Designing an antibody against an Acholeplasmataceae thioredoxin

A tryptophan in a loop, just ahead of a Cys-Leu-Ala-Cys motif, marks the site on this thioredoxin family protein from an Acholeplasmataceae bacterium. All structures and binding effects here are model predictions, and experiments might disagree.

The target sequence: MVNMITYLNSLNYNKEVTLNKKRVILLFTASWCLACDEILPKYEQWAKRYSNKLEFKIVDMHKNKRIVKKYDVASSLTFLIIENKTVINRFAGMQTDETFDYFINRK

The starting antibody Fv: VH: QVQLVQSGAEVKKPGSSVKVSCKVSGGSLRRYAMNWVRQAPGQGLEWMGRIIPIRGKTNYAQKFQGRVTITADESTSTAYMELSSLRSEDTAVYYCARRHYDSPYDIWGQGTMVTVSS VL: DIQMTQSPSSLSASVGDRVTITCQASQDIFIALNWYQHKPGKAPNLLISDARILQTGVPSRFSGSGSGTHFTFTISSLQPEDIATYYCQHIFDKDSVTFGQGTKLEIK

Modelled complex:
Amino acid sequence: MVNMITYLNSLNYNKEVTLNKKRVILLFTASWCLACDEILPKYEQWAKRYSNKLEFKIVDMHKNKRIVKKYDVASSLTFLIIENKTVINRFAGMQTDETFDYFINRK
Amino acid sequence: QVQLVQSGAEVKKPGSSVKVSCKVSGGSLRRYAMNWVRQAPGQGLEWMGRIIPIRGKTNYAQKFQGRVTITADESTSTAYMELSSLRSEDTAVYYCARRHYDSPYDIWGQGTMVTVSS
Amino acid sequence: DIQMTQSPSSLSASVGDRVTITCQASQDIFIALNWYQHKPGKAPNLLISDARILQTGVPSRFSGSGSGTHFTFTISSLQPEDIATYYCQHIFDKDSVTFGQGTKLEIK
Repeated sequence: MVNMITYLNSLNYNKEVTLNKKRVILLFTASWCLACDEILPKYEQWAKRYSNKLEFKIVDMHKNKRIVKKYDVASSLTFLIIENKTVINRFAGMQTDETFDYFINRK
Repeated sequence: QVQLVQSGAEVKKPGSSVKVSCKVSGGSLRRYAMNWVRQAPGQGLEWMGRIIPIRGKTNYAQKFQGRVTITADESTSTAYMELSSLRSEDTAVYYCARRHYDSPYDIWGQGTMVTVSS
Repeated sequence: DIQMTQSPSSLSASVGDRVTITCQASQDIFIALNWYQHKPGKAPNLLISDARILQTGVPSRFSGSGSGTHFTFTISSLQPEDIATYYCQHIFDKDSVTFGQGTKLEIK
């Protein structure tokens, strides 16, 4: 199966987010985030399930300080939903299938 | 409400071992990291290591590598720290601290005084 | 290993004063830094995580800032119950965690 998740960096950010006409979701991770190992398999499953609704991206916070600053992200396990350069939803913490579905369908 | 209850104070001779327990009361150990931190008299806090039971992972501070063993028994919700080859400089208060997997929230045990003397 | 150096080692201040404690990391740890309070006779208490996130139940007079290698912890108006030793702690390295040497805070 082709990888449904793009890891953002300074080289691809503009193409993958700023110029992207589709709705994107960013997950902010960090090497010091103990729960990130648990969320990543779930995020991969959600990327497959919701591929028609959202493009799934990951931001490593230490490697992408400018993106972290741009969105004022305070911690790992932060999710941002972006459409047309605008953050349309923001949520954080561990998610279940049910809470994740709720947040991505929220207006 | 969740509490961490540690085993009682111990007096040990040099060269022996100590095993301190830390029981999670009113909660679970599974989705948490259990850390061990000590403080010798007149000294600062010193991280010794941790266990993440759901991941089957332990990490030890380099200073204690080879002398410390941290384990967990999920059936009793109890973590253990064993320090071997004790010296007088191991005299300290030993704390367990539970950190939630997806938040920085800490809960600390009351501390266990371990005195190493001849 | 990542070393954490706190400044000052001790300080004395009056009730109502603004108190500032700094912490320097030996390498870039971005925001992977916590601040702890350790009161006499009690277990240590986490006040600030990820450099600036105030923990639930912690009074708003406490704050943290910084990133990279230089971090600041501030008490905006010192209260009598704030007598404690304060520690920074890095969490950047998965294999080890290091506390600063501590700052003992006393009331004049």

Numbering runs sequentially along each chain. Each round is compared with the baseline, the best design so far.

What follows from light-chain glutamate in place of Asp28 and asparagine in place of Asp50? The predicted effect is negative. Residue 28 keeps its salt bridge to target Lys65, and residue 50 still grazes Trp32, Ala74 and Ser75. Light-chain Phe30, however, stops packing against target Trp32, which may explain the decline.

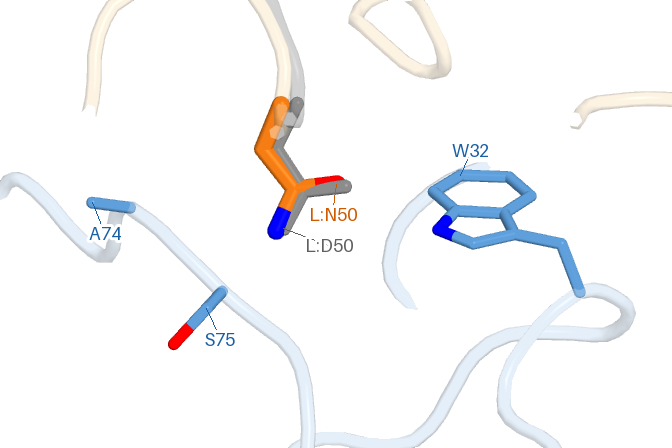
Light-chain asparagine in place of Asp50 near target Trp32, Ala74 and Ser75, with the old side chain gray, the new orange and the target blue. Dashes in these pictures mark polar contacts in a single prediction; a bond that most other predictions lack is treated as absent in the text.

How does light-chain CDR-L3 take proline in place of Ile91 and asparagine in place of Asp93? The predicted effect is strongly negative, and the antibody cannot be placed reliably. In the baseline, Ile91 lies against target Trp32 while Asp93 makes no lasting contact, so the backbone-restricting proline is the likelier cause.

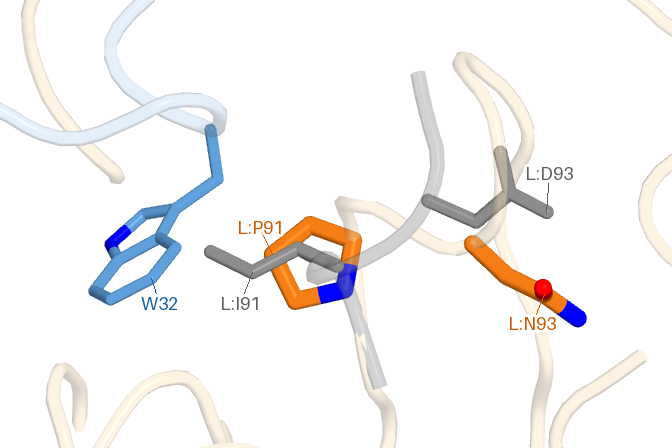
Light-chain Pro91 and Asn93, laid onto the earlier pose, with target Trp32.

What about light-chain tryptophan in place of Phe30 and tyrosine in place of Phe92? Both stay aromatic, yet the predicted effect is sharply negative, leaving the binding position uncertain. Phe30 in CDR-L1 ordinarily nestles among target Trp32, Met61, His62, Lys65 and Val68, while Phe92 meets Trp32 and His62. Larger rings may not fit.

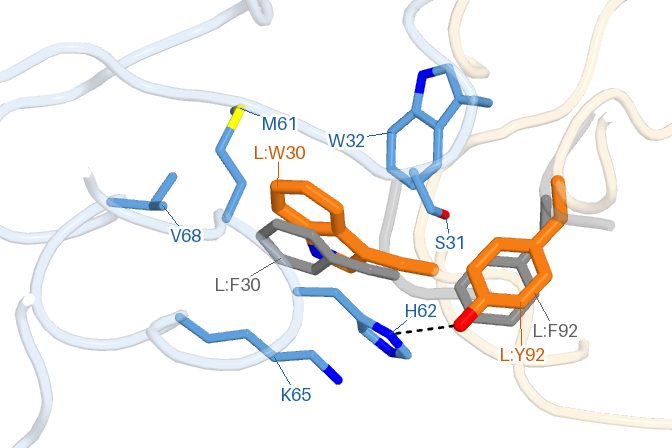
Light-chain Trp30 and Tyr92 with target Trp32, Met61, His62, Lys65 and Val68.

What happens with tyrosine in place of heavy-chain Arg55 and threonine in place of light-chain Lys94? A large negative effect is predicted, with no dependable docking. Baseline Arg55 in CDR-H2 rests on target Asp37, and Lys94 brushes Ser31. Losing two positive charges near an acidic patch could be the cost.

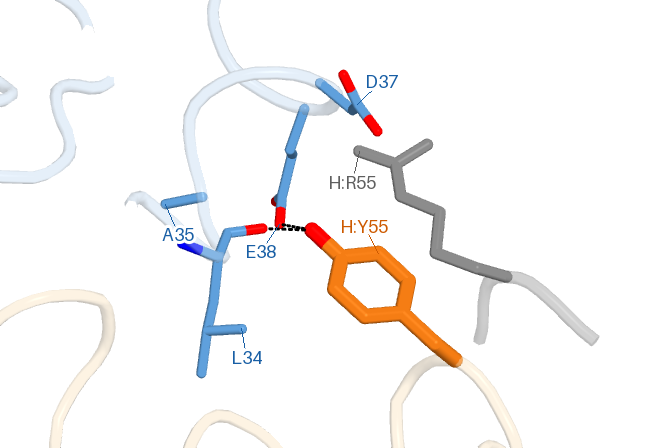
Heavy-chain Tyr55 with target Leu34, Ala35, Asp37 and Glu38.

How does light-chain tyrosine fare in place of both Phe30 and Ile53? The prediction is heavily negative, and the model cannot settle on a complex. Phe30's largely nonpolar niche may not suit a hydroxyl, or a ring may be too bulky where Ile53 in CDR-L2 meets target Ala74.

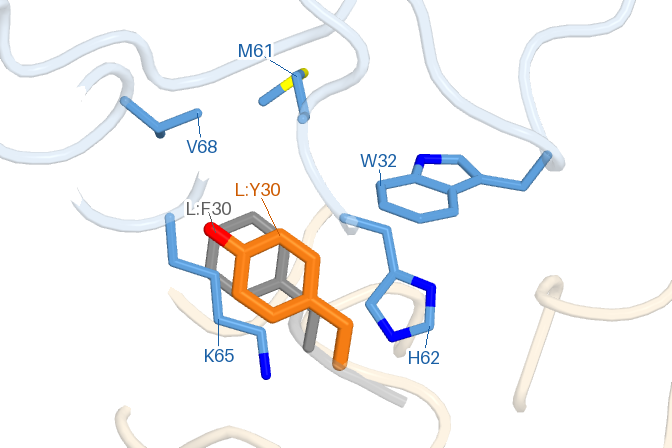
Light-chain Tyr30 with target Trp32, Met61, His62, Lys65 and Val68.

What of serine in place of heavy-chain Arg31 and tryptophan in place of light-chain Ile91? The predicted effect is markedly negative, with no trustworthy arrangement. Serine cannot reproduce the CDR-H1 arginine's salt bridge to target Glu38, and tryptophan may crowd target Trp32.

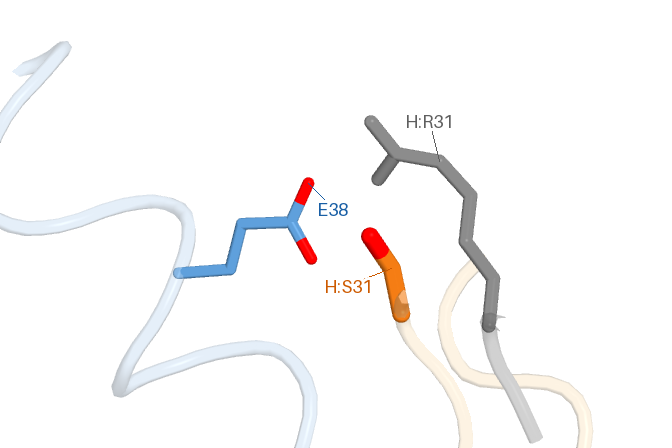
Heavy-chain Ser31 with target Glu38.

What comes of phenylalanine in place of heavy-chain Arg31 and valine in place of light-chain Phe30? Again the predicted effect is large and negative, and placement is unresolved. The charge facing target Glu38 disappears, and valine is probably too small to span Phe30's niche.

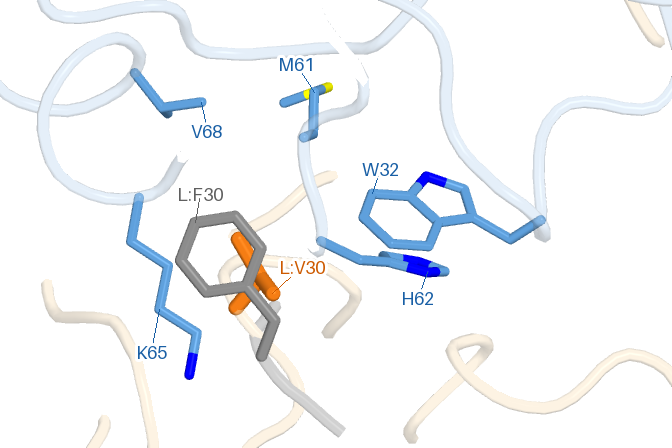
Light-chain Val30 with target Trp32, Met61, His62, Lys65 and Val68.

How do light-chain glutamine in place of Phe30 and leucine in place of Ile53 perform? Their predicted effect is deeply negative, with no convincing complex. Leucine is a mild substitution beside target Ala74, so suspicion falls on exchanging Phe30's flat, nonpolar ring for a flexible amide.

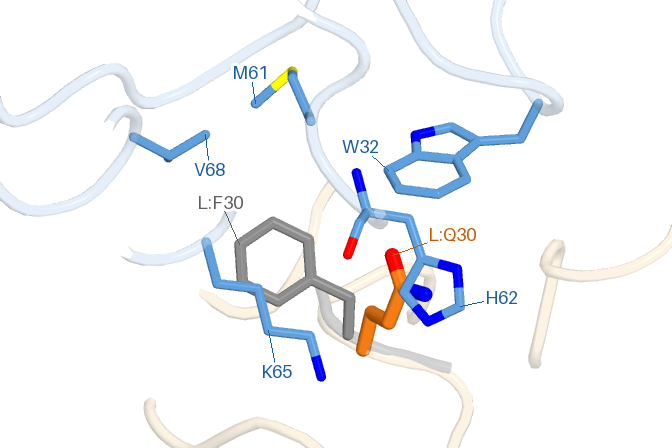
Light-chain Gln30, laid onto the earlier pose, with target Trp32, Met61, His62, Lys65 and Val68.

What results from tyrosine in place of heavy-chain Arg55, heavy-chain Asp102 and light-chain Phe92, plus proline in place of heavy-chain Tyr101? The predicted effect is severely negative, and the docking is unreliable. In baseline CDR-H3, Tyr101 covers target Leu34, Ala35 and Glu38, and Asp102 hydrogen-bonds to Met94's backbone. Proline may distort this loop, but all four substitutions alter contact residues.

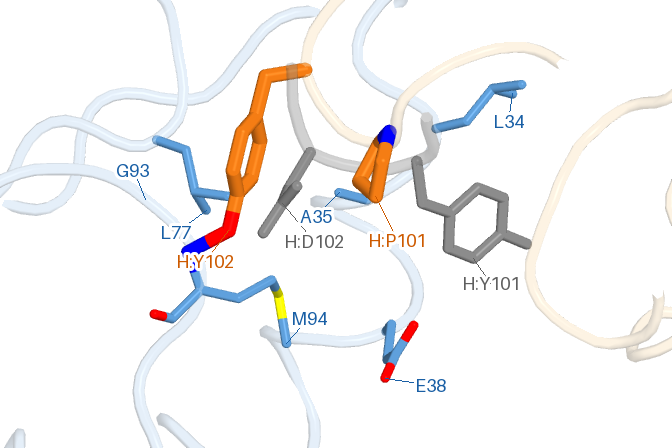
Heavy-chain Pro101 and Tyr102 with target Leu34, Ala35, Glu38 and Met94.

What do heavy-chain glutamine in place of Arg31, proline in place of Ile52, valine in place of Arg55 and tryptophan in place of Tyr101 do? The predicted effect is negative. Gln31 only skims target Glu38, without the salt bridge, while residues 52 and 55 lose touch with Leu34 and Asp37. Trp101 lies against target Ala35 and Met94, giving up packing on Leu34 and Glu38, and heavy-chain Asp102 loses its hydrogen bond.

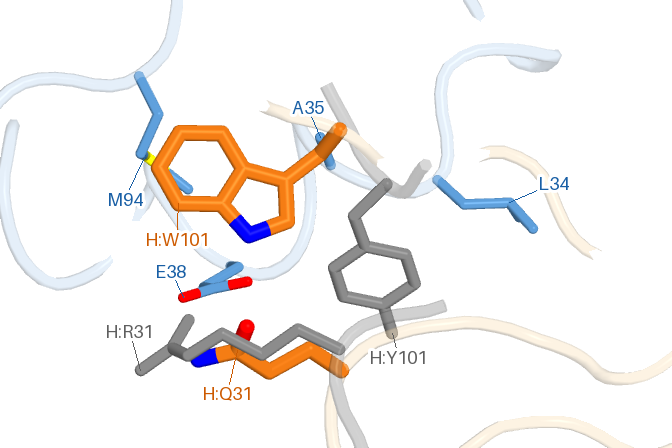
Heavy-chain Trp101 and Gln31 with target Leu34, Ala35, Glu38 and Met94.

What about light-chain valine in place of Ala32 and tyrosine in place of Arg52? The prediction is strongly negative, with no credible placement. Ala32 sits against target Trp32, perhaps without room to spare, and tyrosine cannot supply Arg52's salt bridge to target Asp72.

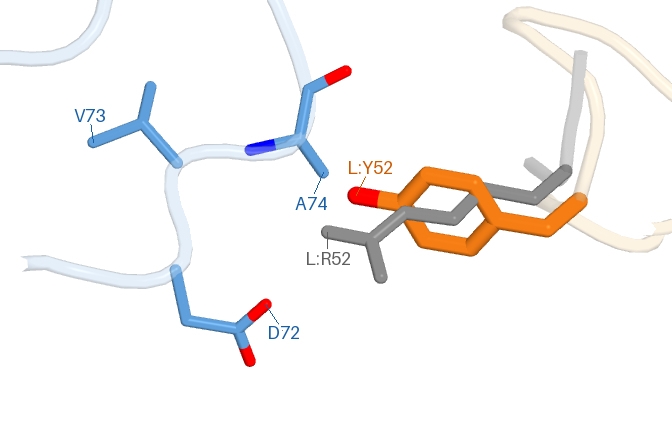
Light-chain Tyr52, laid onto the earlier pose, with target Asp72, Val73 and Ala74.

How do heavy-chain valine in place of Ala33 and leucine in place of Tyr101 fare? The predicted effect is positive, and both enter the baseline. Val33 grazes target Leu34 as alanine did, and Leu101 touches Leu34, Ala35 and Glu38 more lightly than tyrosine. Heavy-chain Arg50 and Ile52 now press against target Leu34, although Arg55's packing on Asp37 and Asp102's hydrogen bond go. The smaller residue at 101 may let CDR-H2 close around Leu34.

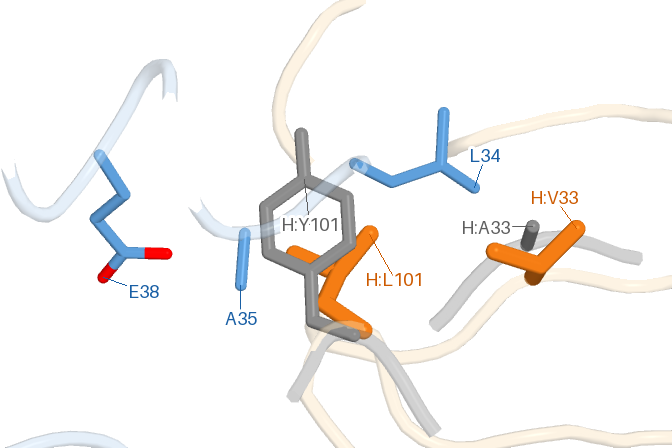
Heavy-chain Leu101 and Val33 with target Leu34, Ala35 and Glu38.

What follows from heavy-chain threonine in place of Lys57 and tryptophan in place of Asp102, with light-chain valine in place of Ile53 and asparagine in place of Asp93? A positive effect is predicted, and all four are kept. Where aspartate met only target Met94, Trp102 also covers Ala35 and Glu38 and hydrogen-bonds to Glu38. Its broad ring and NH donor plausibly suit this mixed surface, though their contribution is not isolated. Val53 retains target Ala74, and residues 57 and 93 remain without steady contacts. Light-chain Ile31, Asp50 and Arg52 gain packing on target Trp32, Ser75 and Ala74, respectively.

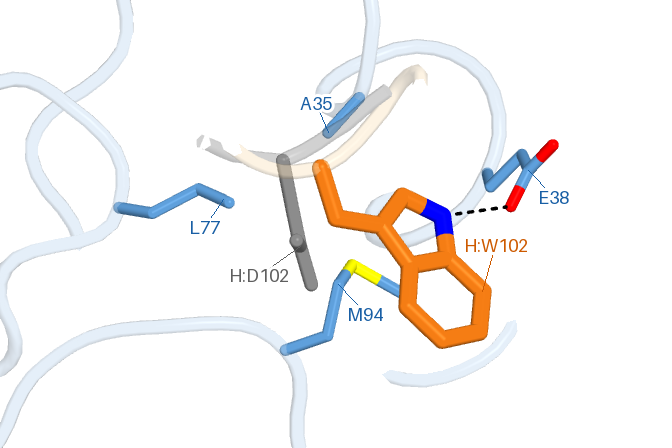
Heavy-chain Trp102 with target Ala35, Glu38, Leu77 and Met94.

What happens with heavy-chain tyrosine in place of both Arg50 and Arg99, heavy-chain proline in place of Ile52, and glycine in place of light-chain Ala32? The predicted effect is large and negative. Tyr99 packs and forms backbone hydrogen bonds at target Leu34 and Ala35, where arginine merely brushed Leu34. But heavy-chain residues 50 and 52 leave Leu34, Leu101 stops packing there, and Arg55 loses the Leu34 backbone hydrogen bond and Asp37 salt bridge it has in this baseline. Gly32 hardly reaches target Trp32. The new contacts apparently cannot repay these losses.

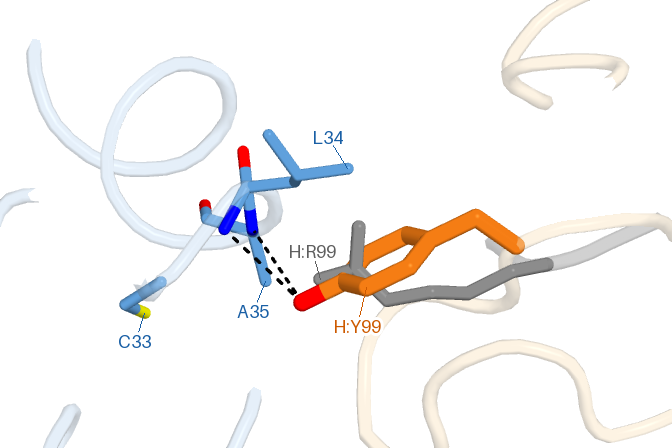
Heavy-chain Tyr99 with target Cys33, Leu34 and Ala35, the old binder laid onto the new pose.

What of heavy-chain phenylalanine in place of Leu29 and isoleucine in place of Met34? The predicted effect is positive, and both join the baseline. Neither CDR-H1 position contacts the target steadily, before or after, though heavy-chain Leu101 gains packing on target Glu38. The contacts explain little, and better internal loop support is only a guess.

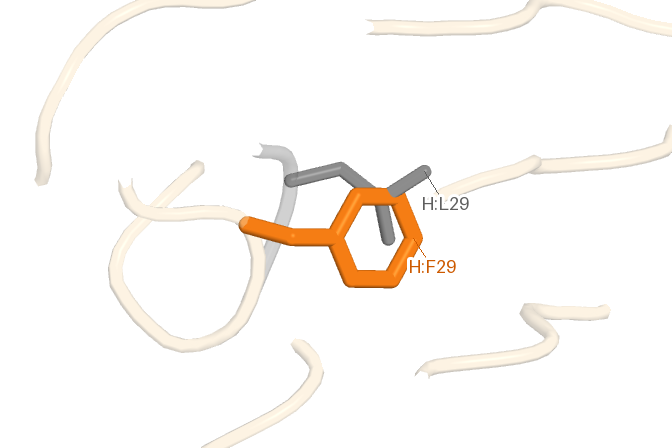
Heavy-chain phenylalanine in place of Leu29, with no target residue close enough to draw.

What comes of heavy-chain valine in place of both Ile52 and Ile54, heavy-chain alanine in place of Arg55, and glutamate in place of light-chain Lys94? The predicted effect is sharply negative, and no reliable complex emerges. The isoleucines only skim target Leu34 and Glu38, but Arg55 and Lys94 both form salt bridges to target Asp37 in this baseline. Removing one charge and reversing the other probably matters most.

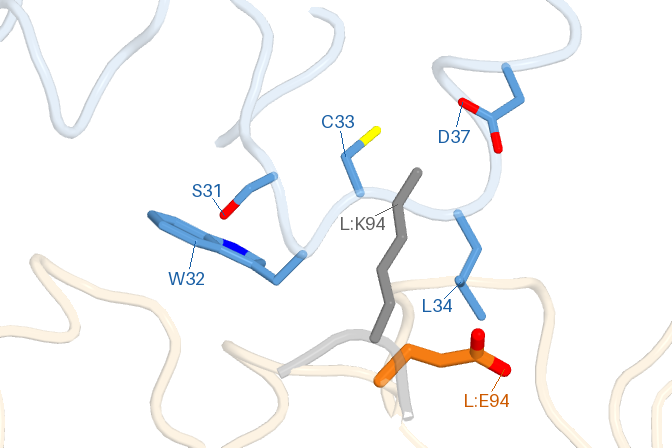
Light-chain Glu94, laid onto the earlier pose, with target Ser31, Trp32, Leu34 and Asp37.

The best design therefore carries heavy-chain Phe29, Val33, Ile34, Thr57, Leu101 and Trp102 with light-chain Val53 and Asn93. It is predicted to be far better than the start, with a confidently modelled interface.

Its sequence: VH: QVQLVQSGAEVKKPGSSVKVSCKVSGGSFRRYVINWVRQAPGQGLEWMGRIIPIRGTTNYAQKFQGRVTITADESTSTAYMELSSLRSEDTAVYYCARRHLWSPYDIWGQGTMVTVSS VL: DIQMTQSPSSLSASVGDRVTITCQASQDIFIALNWYQHKPGKAPNLLISDARVLQTGVPSRFSGSGSGTHFTFTISSLQPEDIATYYCQHIFNKDSVTFGQGTKLEIK

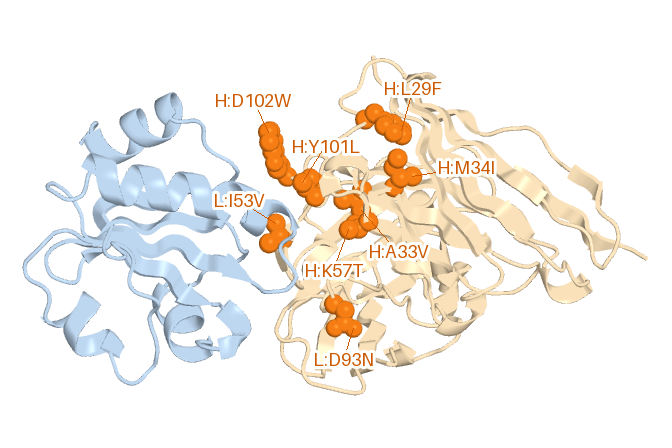
The final complex, with the target pale blue, the binder pale orange and side chains differing from the start as orange spheres.

The predictions favor a snug nonpolar surround for target Trp32, built from light-chain Phe30, Ile31, Ala32, Ile91 and Phe92. Around target Leu34, Ala35 and Met94, they favor heavy-chain aliphatic residues at 33 and 101 and tryptophan at 102. They also favor complementary charges: heavy-chain Arg31 for target Glu38, heavy-chain Arg55 and light-chain Lys94 for Asp37, light-chain Arg52 for Asp72, and light-chain Asp28 for Lys65.

They weigh against replacing light-chain Phe30, removing those positive charges or adding proline to the contact loops. Because every round combines substitutions, these preferences remain inferences.